Scientist: The target is a gene transfer agent family protein from Cyclobacteriaceae: MIEYLNINGEEIPVRINRKSIILFERKFKKGLADLGSIGLEELSFLLYLGVCEGYKFLEEDNPFKKFEAFESKLDEMDLSDFLEKGAKVISDFFTKKKEK

The starting minibinder is: QNIVLSIFAAIIHAGRIVAARHGHVRLERLRRRLESLLDRLEAIPDEGSAEFLRLLRMGQDVARQMIILVMEIEEEEEREAEEEDFNDRYINN

Computed backbone of the complex, before any changes:
């Protein structure tokens, strides 16, 4: 299941899976249950991990080779729109039925 | 703008769907409490005030409990699915 971030008309795939969560927890020393306590950088990095998995799932080349490239792309996005879409990605992760 | 409030809204939305799907009374009660806390937080303009910070910590605690409960529900679903697959394989042999 893939969600899309739309930044200036560019549709960027996001697929958060178990691997994304494990890598996030390893980097920030926060469990998944601590999502209510994360900051902007932590949310941005979680989304980046999802972007990497999104392009991988679609078998497409990932134009964001480093987090910093994705972070620069996010700067083109209105903050309120970023928060809305980040929240939707998180909500969809928790509400989607398990993949077959 | 406070990112945590956006995350609370996401958790509230997820909690509503999961609680309804499973008829889960405790998760629904937590969802209602987090929604009430979010409404109160949104009514406080000074995000540095002591009252805001106190309510924020309460909300973070409720959100943590909700996430744990959602994950437990998911784990139980996986266990039940594995039992059904085992039974189908045994019966069909």
């Amino acid at each position: 299941m893939i969600e899309y971030l739309n930044i200036n008309g560019e549709e960027i795939p996001v697929r958060i899976n178990r691997k994304s969560i494990i890598l996030f927890e390893r980097k920030f020393k926060k469990g998944l249950a601590d999502l209510g306590s994360i900051g902007l950088e932590e949310l941005s990095f979680l989304l980046y991990l999802g972007v990497c998995e999104g392009y991988k799932f679609l078998e497409e080349d990932n134009p964001f080779k480093k987090f910093e490239a994705f972070e620069s792309k996010l700067d083109e996005m209105d903050l309120s729109d970023f928060l809305e879409k980040g929240a939707k990605v998180i909500s969809d992760f928790f509400t989607k039925k398990k993949e077959k | 703008q406070n990112i945590v409030l956006s995350i609370f809204a996401a958790i509230i939305h997820a909690g509503r769907i999961v609680a309804a799907r499973h008829g889960h009374v405790r998760l629904e009660r937590l969802r209602r409490r987090l929604e009430s806390l979010l409404d109160r937080l949104e009514a406080i303009p000074d995000e540095g005030s002591a009252e805001f910070l106190r309510l924020l910590r309460m909300g973070q605690d409720v959100a943590r409990q909700m996430i744990i409960l959602v994950m437990e529900i998911e784990e139980e679903e996986e266990r039940e699915a594995e039992e059904e697959d085992f039974n189908d394989r045994y019966i069909n042999n």

Colleague: Every structure and binding outcome here is a prediction, with no experimental measurement behind it.

Scientist: Judge the candidate with isoleucine in place of the binder's Met71: does binding to the target drop?

Colleague: Yes, it is predicted to drop. Met71, in helix 3, rests against target Leu32, and the candidate has no reliable bound pose. A shorter, branched side chain may reach that leucine less easily than flexible methionine. The starting design remains the parent, the best so far and the one the next candidate is built on.

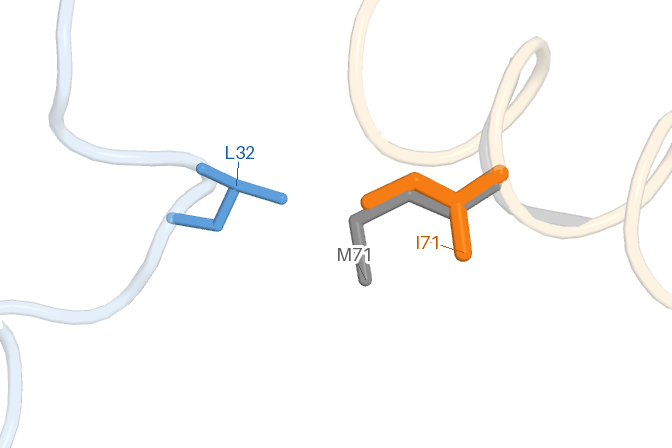
Isoleucine (orange) in place of binder Met71 (gray), overlaid on the parent's pose, with target Leu32 (blue). Only one of the repeated predictions is pictured each time, with dashes for its possible hydrogen bonds; only those that persist from model to model count as bonds in the text.

Scientist: Are tryptophans in place of both Ala10 and Ile67 favourable or unfavourable for binding?

Colleague: Unfavourable, as modelled. Ala10 in helix 1 meets target Ala87, while Ile67 in helix 3 sits against target Leu32, Ala33 and Phe94. With both tryptophans, the binder's placement becomes uncertain. Crowding is plausible, but either mutation could be responsible, and neither is kept.

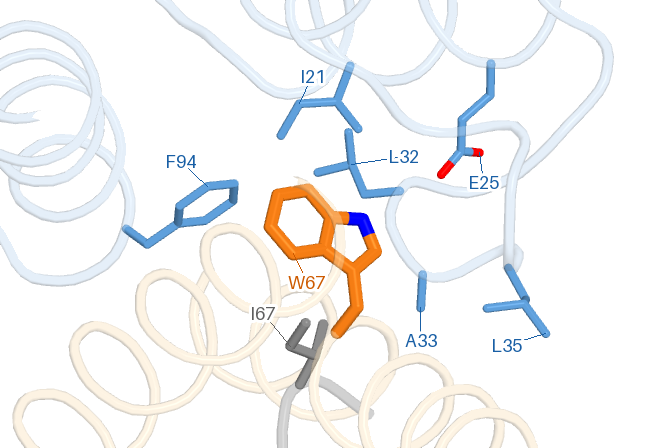
Tryptophan in place of binder Ile67, with target Ile21, Glu25, Leu32, Ala33, Leu35 and Phe94.

Scientist: Is binding gained or reduced with phenylalanine in place of Ile68?

Colleague: Reduced, in the prediction. Ile68, in helix 3, only grazes target Ala33, and the candidate yields no dependable complex. So faint a contact doesn't explain the loss. Isoleucine stays.

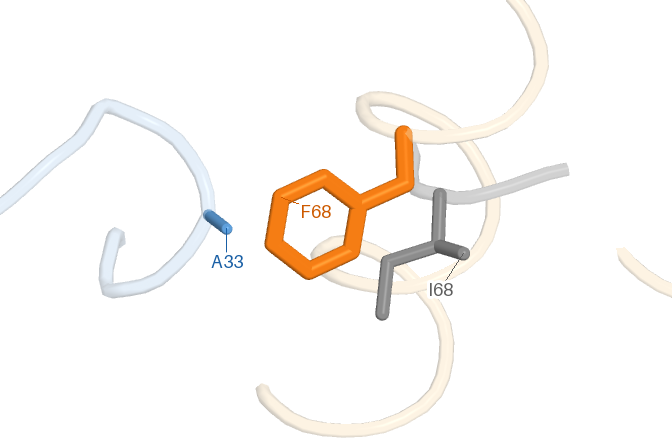
Phenylalanine in place of binder Ile68, with target Ala33.

Scientist: True or false: methionine in place of Val70 would outperform the parent in binding the target.

Colleague: True, it is predicted to outperform it. Both side chains contact target Phe94 from helix 3, but the longer, pliable methionine may fit the aromatic ring better. Elsewhere, binder Gln1 leaves target Leu83, and binder Arg21 moves away from target Lys97, which could ease repulsion between their positive charges. This candidate becomes the parent.

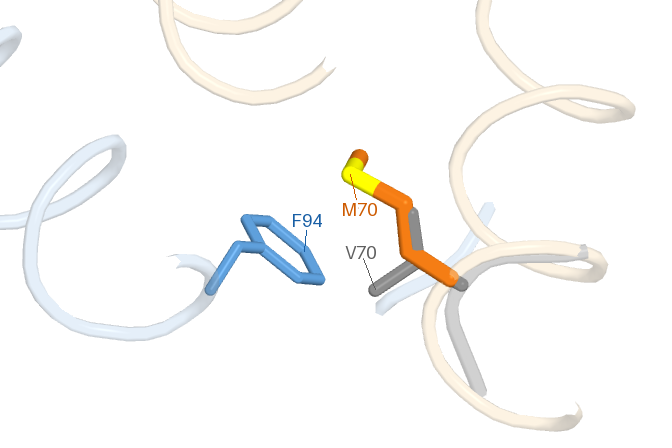
Methionine in place of binder Val70, with target Phe94.

Scientist: Judge asparagine in place of Val4: does binding drop?

Colleague: No, predicted binding climbs sharply. Val4, in helix 1, hardly reaches Gly36 and Ile38 in a target loop, whereas asparagine hydrogen-bonds to the backbone of both. Loops often leave backbone groups free to pair with an amide, something valine's side chain cannot offer, and that probably drives the gain. Binder Gln1 also picks up target Leu79 and Ser80, and binder Ile7 reaches target Ile90. Asn4 joins Met70 in the parent.

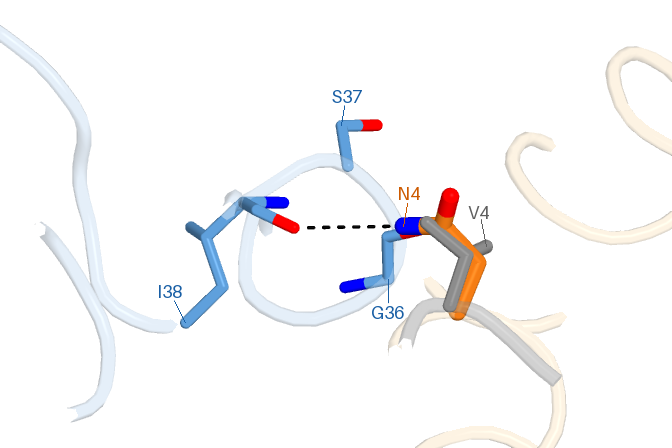
Asparagine in place of binder Val4, with target Gly36, Ser37 and Ile38.

Scientist: State whether valine in place of Ile67 is favourable or unfavourable.

Colleague: Neither; it looks neutral in the prediction. Valine is one carbon smaller but still touches target Leu32, Ala33 and Phe94, so a compact hydrophobic side chain seems sufficient. The parent keeps Ile67.

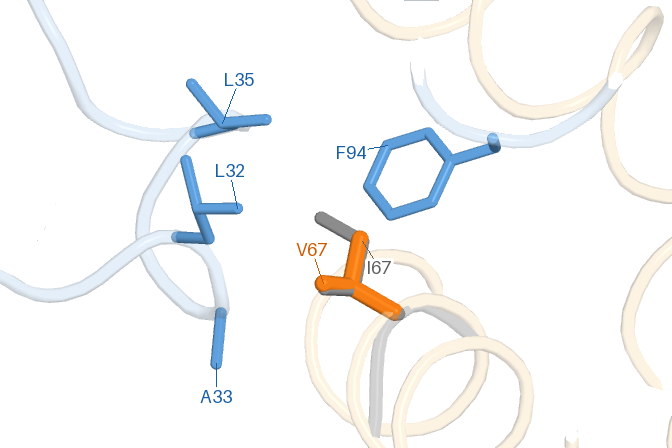
Valine in place of binder Ile67, with target Leu32, Ala33, Leu35 and Phe94.

Scientist: Is binding gained or reduced with leucine in place of Gln1 and glutamine in place of Ala14?

Colleague: Greatly reduced, as computed. At the binder's N-terminus, leucine keeps the contacts with target Leu79 and Ser80 and adds Leu83. Ala14, in helix 1, only brushes target Ser91, Phe94 and Thr95; glutamine presses against Ser91 and Thr95 and hydrogen-bonds to target Asp92 and Thr95. However, binder Ile7 loses target Ile90, binder Ile17 loses Thr95, and binder Arg21 gives up its hydrogen bond to that threonine's backbone. The longer residue at 14 may displace the helix, though the two mutations aren't separated. Both are dropped.

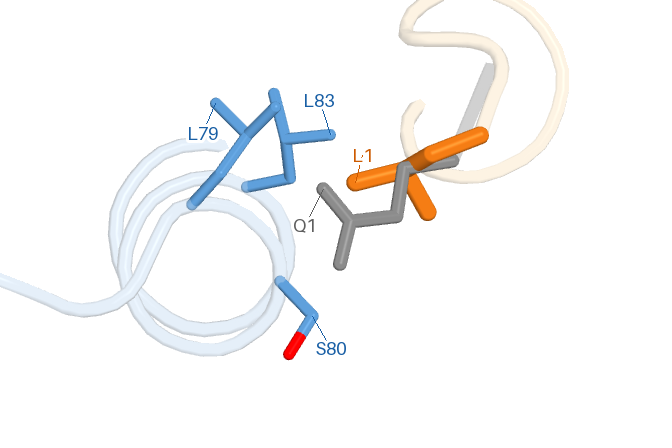
Leucine in place of binder Gln1, with target Leu79, Ser80 and Leu83.

Scientist: True or false: tryptophan in place of Asn4, with threonine in place of Ala14, would outperform the parent.

Colleague: False, it is expected to underperform badly, and no trustworthy pose emerges. Tryptophan probably cannot reproduce Asn4's bonds to the backbone of target Gly36 and Ile38, while branched threonine may crowd target Ser91, Phe94 and Thr95. Either could account for the result. The parent stands.

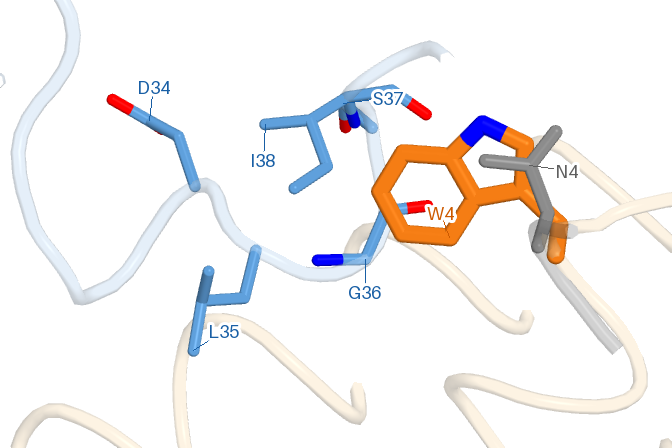
Tryptophan in place of binder Asn4, overlaid on the parent's pose, with target Asp34, Leu35, Gly36, Ser37 and Ile38.

Scientist: Judge tryptophan in place of Arg64: does binding drop?

Colleague: Yes, modelled binding drops steeply. Arg64, in helix 3, lies against target Ala33 and forms a salt bridge with target Asp34. The candidate cannot be placed with confidence, so this result alone doesn't say whether the lost charge or the bulky double ring matters. Arginine stays.

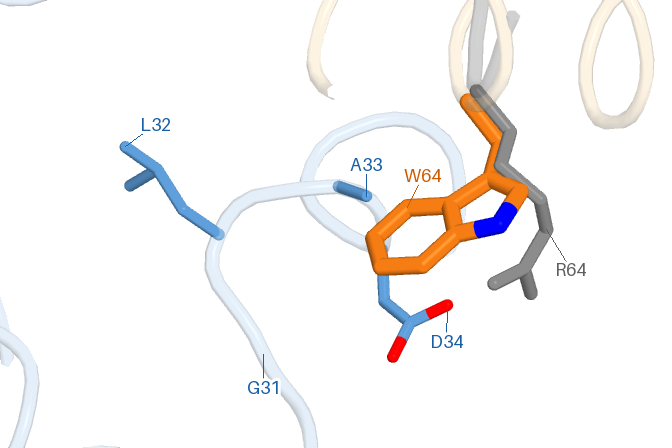
Tryptophan in place of binder Arg64, overlaid on the parent's pose, with target Gly31, Leu32, Ala33 and Asp34.

Scientist: Is alanine in place of Arg64 favourable or unfavourable?

Colleague: Neither; it is predicted to be about neutral. Alanine still meets target Ala33 but cannot pair with Asp34. The salt bridge therefore looks dispensable, which suggests tryptophan's trouble is its size or shape. The parent is unchanged.

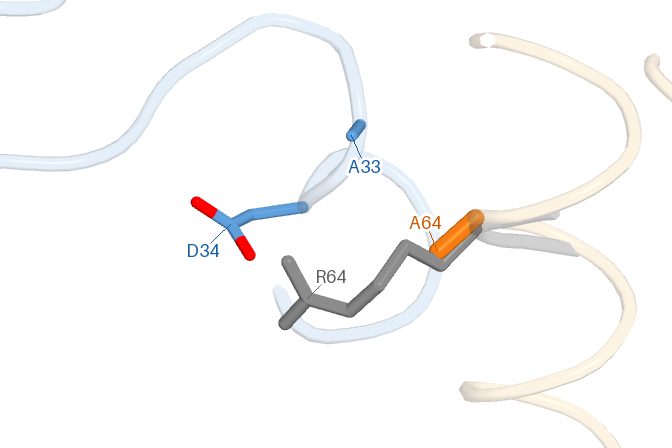
Alanine in place of binder Arg64, with target Ala33 and Asp34.

Scientist: Is binding gained or reduced with histidine in place of Phe8 and lysine in place of Arg64?

Colleague: Reduced, by the prediction. Histidine, in helix 1, touches target Gly36 as phenylalanine does, and lysine preserves both the contact with target Ala33 and the salt bridge to Asp34. Binder Gln1 loses target Leu79 and Ser80. Since position 64 tolerates alanine, the more polar ring at 8 is the likelier cause, but no candidate isolates it. Neither mutation is carried forward.

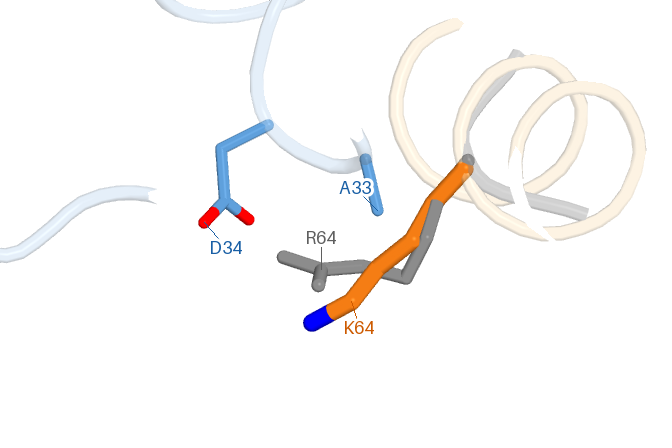
Lysine in place of binder Arg64, with target Ala33 and Asp34.

Scientist: True or false: lysine in place of Ala14 would outperform the parent.

Colleague: False, it is predicted to fall far short, and its bound arrangement is unresolved. Alanine sits close to target Ser91, Phe94 and Thr95, where there may be little room for more. That would also fit the candidates carrying glutamine or threonine here, and this time the mutation acts alone. Ala14 stays.

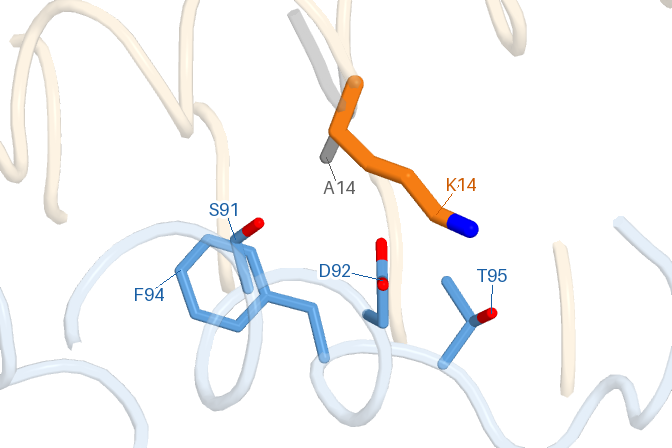
Lysine in place of binder Ala14, with target Ser91, Asp92, Phe94 and Thr95.

Scientist: Judge valine in place of Ala63 together with methionine in place of Glu74: does binding drop?

Colleague: No, computed binding climbs. Both positions lie in helix 3. Ala63 has no consistent contact, whereas valine reaches target Gly36. Glu74 only skims target Lys98, whereas methionine lies against target Phe93 and Phe94, rings that suit a nonpolar neighbour. Binder Met71 gains both rings too, and binder Ile11 gains Phe94, although binder Ile68 loses target Ala33. Better burial of the aromatic patch is a plausible reason, but the credit belongs to the pair, and both enter the parent.

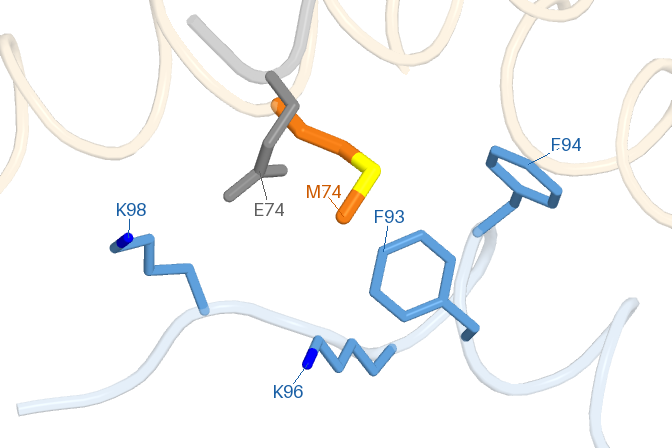
Methionine in place of binder Glu74, with target Phe93, Phe94, Lys96 and Lys98.

Scientist: State whether alanine in place of Ile7 is favourable or unfavourable.

Colleague: Unfavourable, as predicted. Ile7, in helix 1, nestles against target Leu35, while alanine scarcely reaches Leu35 or Gly36. Binder Ala14 gains a contact with target Phe94, but that apparently cannot replace the lost hydrophobic packing. Ile7 is retained.

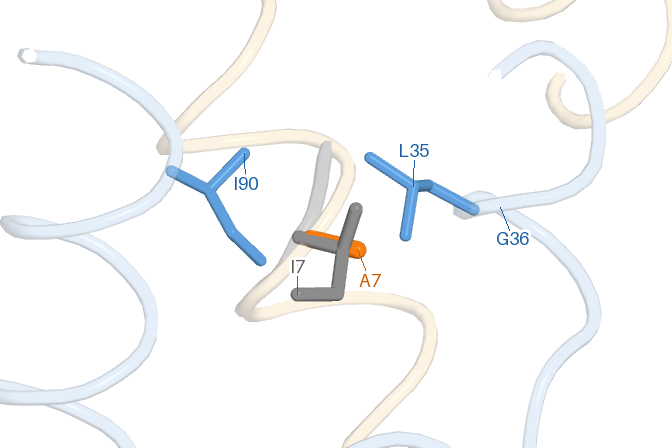
Alanine in place of binder Ile7, with target Leu35, Gly36 and Ile90.

Scientist: Is binding gained or reduced with histidine in place of Asn4 and arginine in place of Glu84?

Colleague: Neither; predicted binding is essentially unchanged. Histidine keeps the hydrogen bond to the backbone of target Gly36, loses the one to Ile38 and leans on Ser37. In helix 3, Glu84 has only a glancing contact with target Lys100, and arginine finds no steady partner. Histidine may be an adequate substitute for asparagine, though the mutations could offset each other. Neither is adopted.

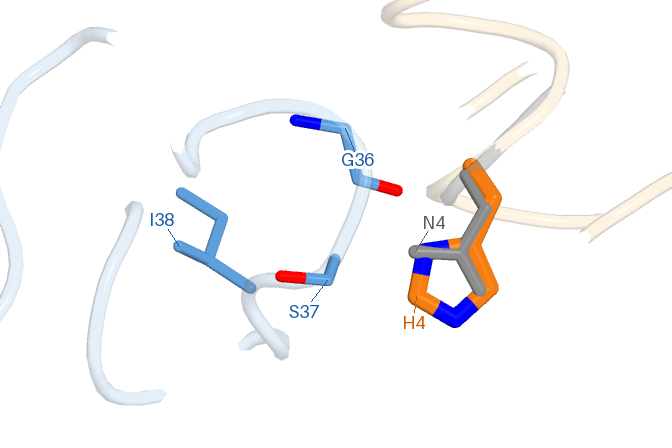
Histidine in place of binder Asn4, with target Gly36, Ser37 and Ile38.

Scientist: True or false: tyrosine in place of Arg64 would outperform the parent.

Colleague: False, the two are expected to roughly tie. Tyrosine keeps target Ala33 and trades the salt bridge for packing against Asp34, while binder Ile68 regains Ala33. An aromatic residue can thus fit here, and tryptophan's larger ring system may simply be too much. Arg64 remains.

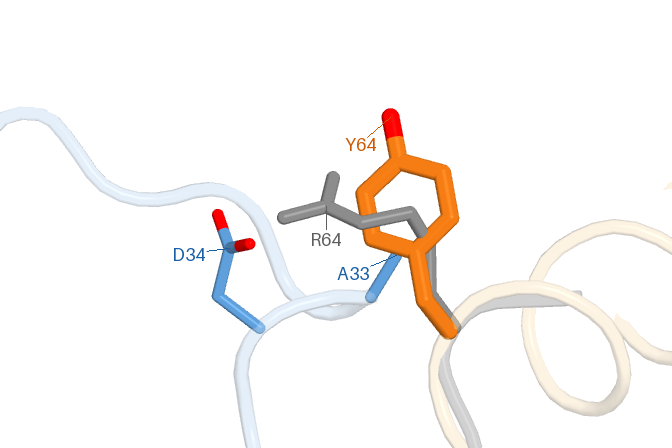
Tyrosine in place of binder Arg64, with target Ala33 and Asp34.

Scientist: Which candidate ranks best overall?

Colleague: The one with asparagine in place of Val4, valine in place of Ala63, and methionines in place of Val70 and Glu74. It is predicted to bind far better than the start, with a confidently modelled interface. Its sequence is: QNINLSIFAAIIHAGRIVAARHGHVRLERLRRRLESLLDRLEAIPDEGSAEFLRLLRMGQDVVRQMIILMMEIMEEEEREAEEEDFNDRYINN

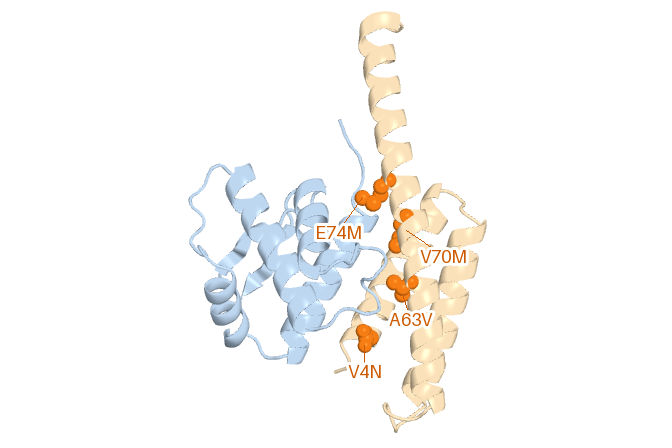
The final complex, with the target pale blue, the binder pale orange, and binder Asn4, Val63, Met70 and Met74 as orange spheres.

Scientist: What does this target want from a binder?

Colleague: The predictions favour hydrogen bonds to the target's loop backbone around Gly36, flanked by hydrophobic packing. Binder position 4 does well with asparagine, and perhaps histidine, while position 7 prefers isoleucine to alanine against target Leu35. Around target Leu32, Phe93 and Phe94, they favour isoleucine or valine at binder position 67 and methionines at 70, 71 and 74, the last paired with valine at 63. Binder Ile3 adds hydrophobic packing, and Arg21 and Gln60 bond to the target's backbone, though no candidate varies them.

Position 64 seems not to need its charge. The predictions argue against enlarging Ala14, and against tryptophan at 64, phenylalanine at 68 or isoleucine at 71. Tryptophan at 4, 10 or 67 and histidine at 8 are also suspect, although each appears only alongside another mutation.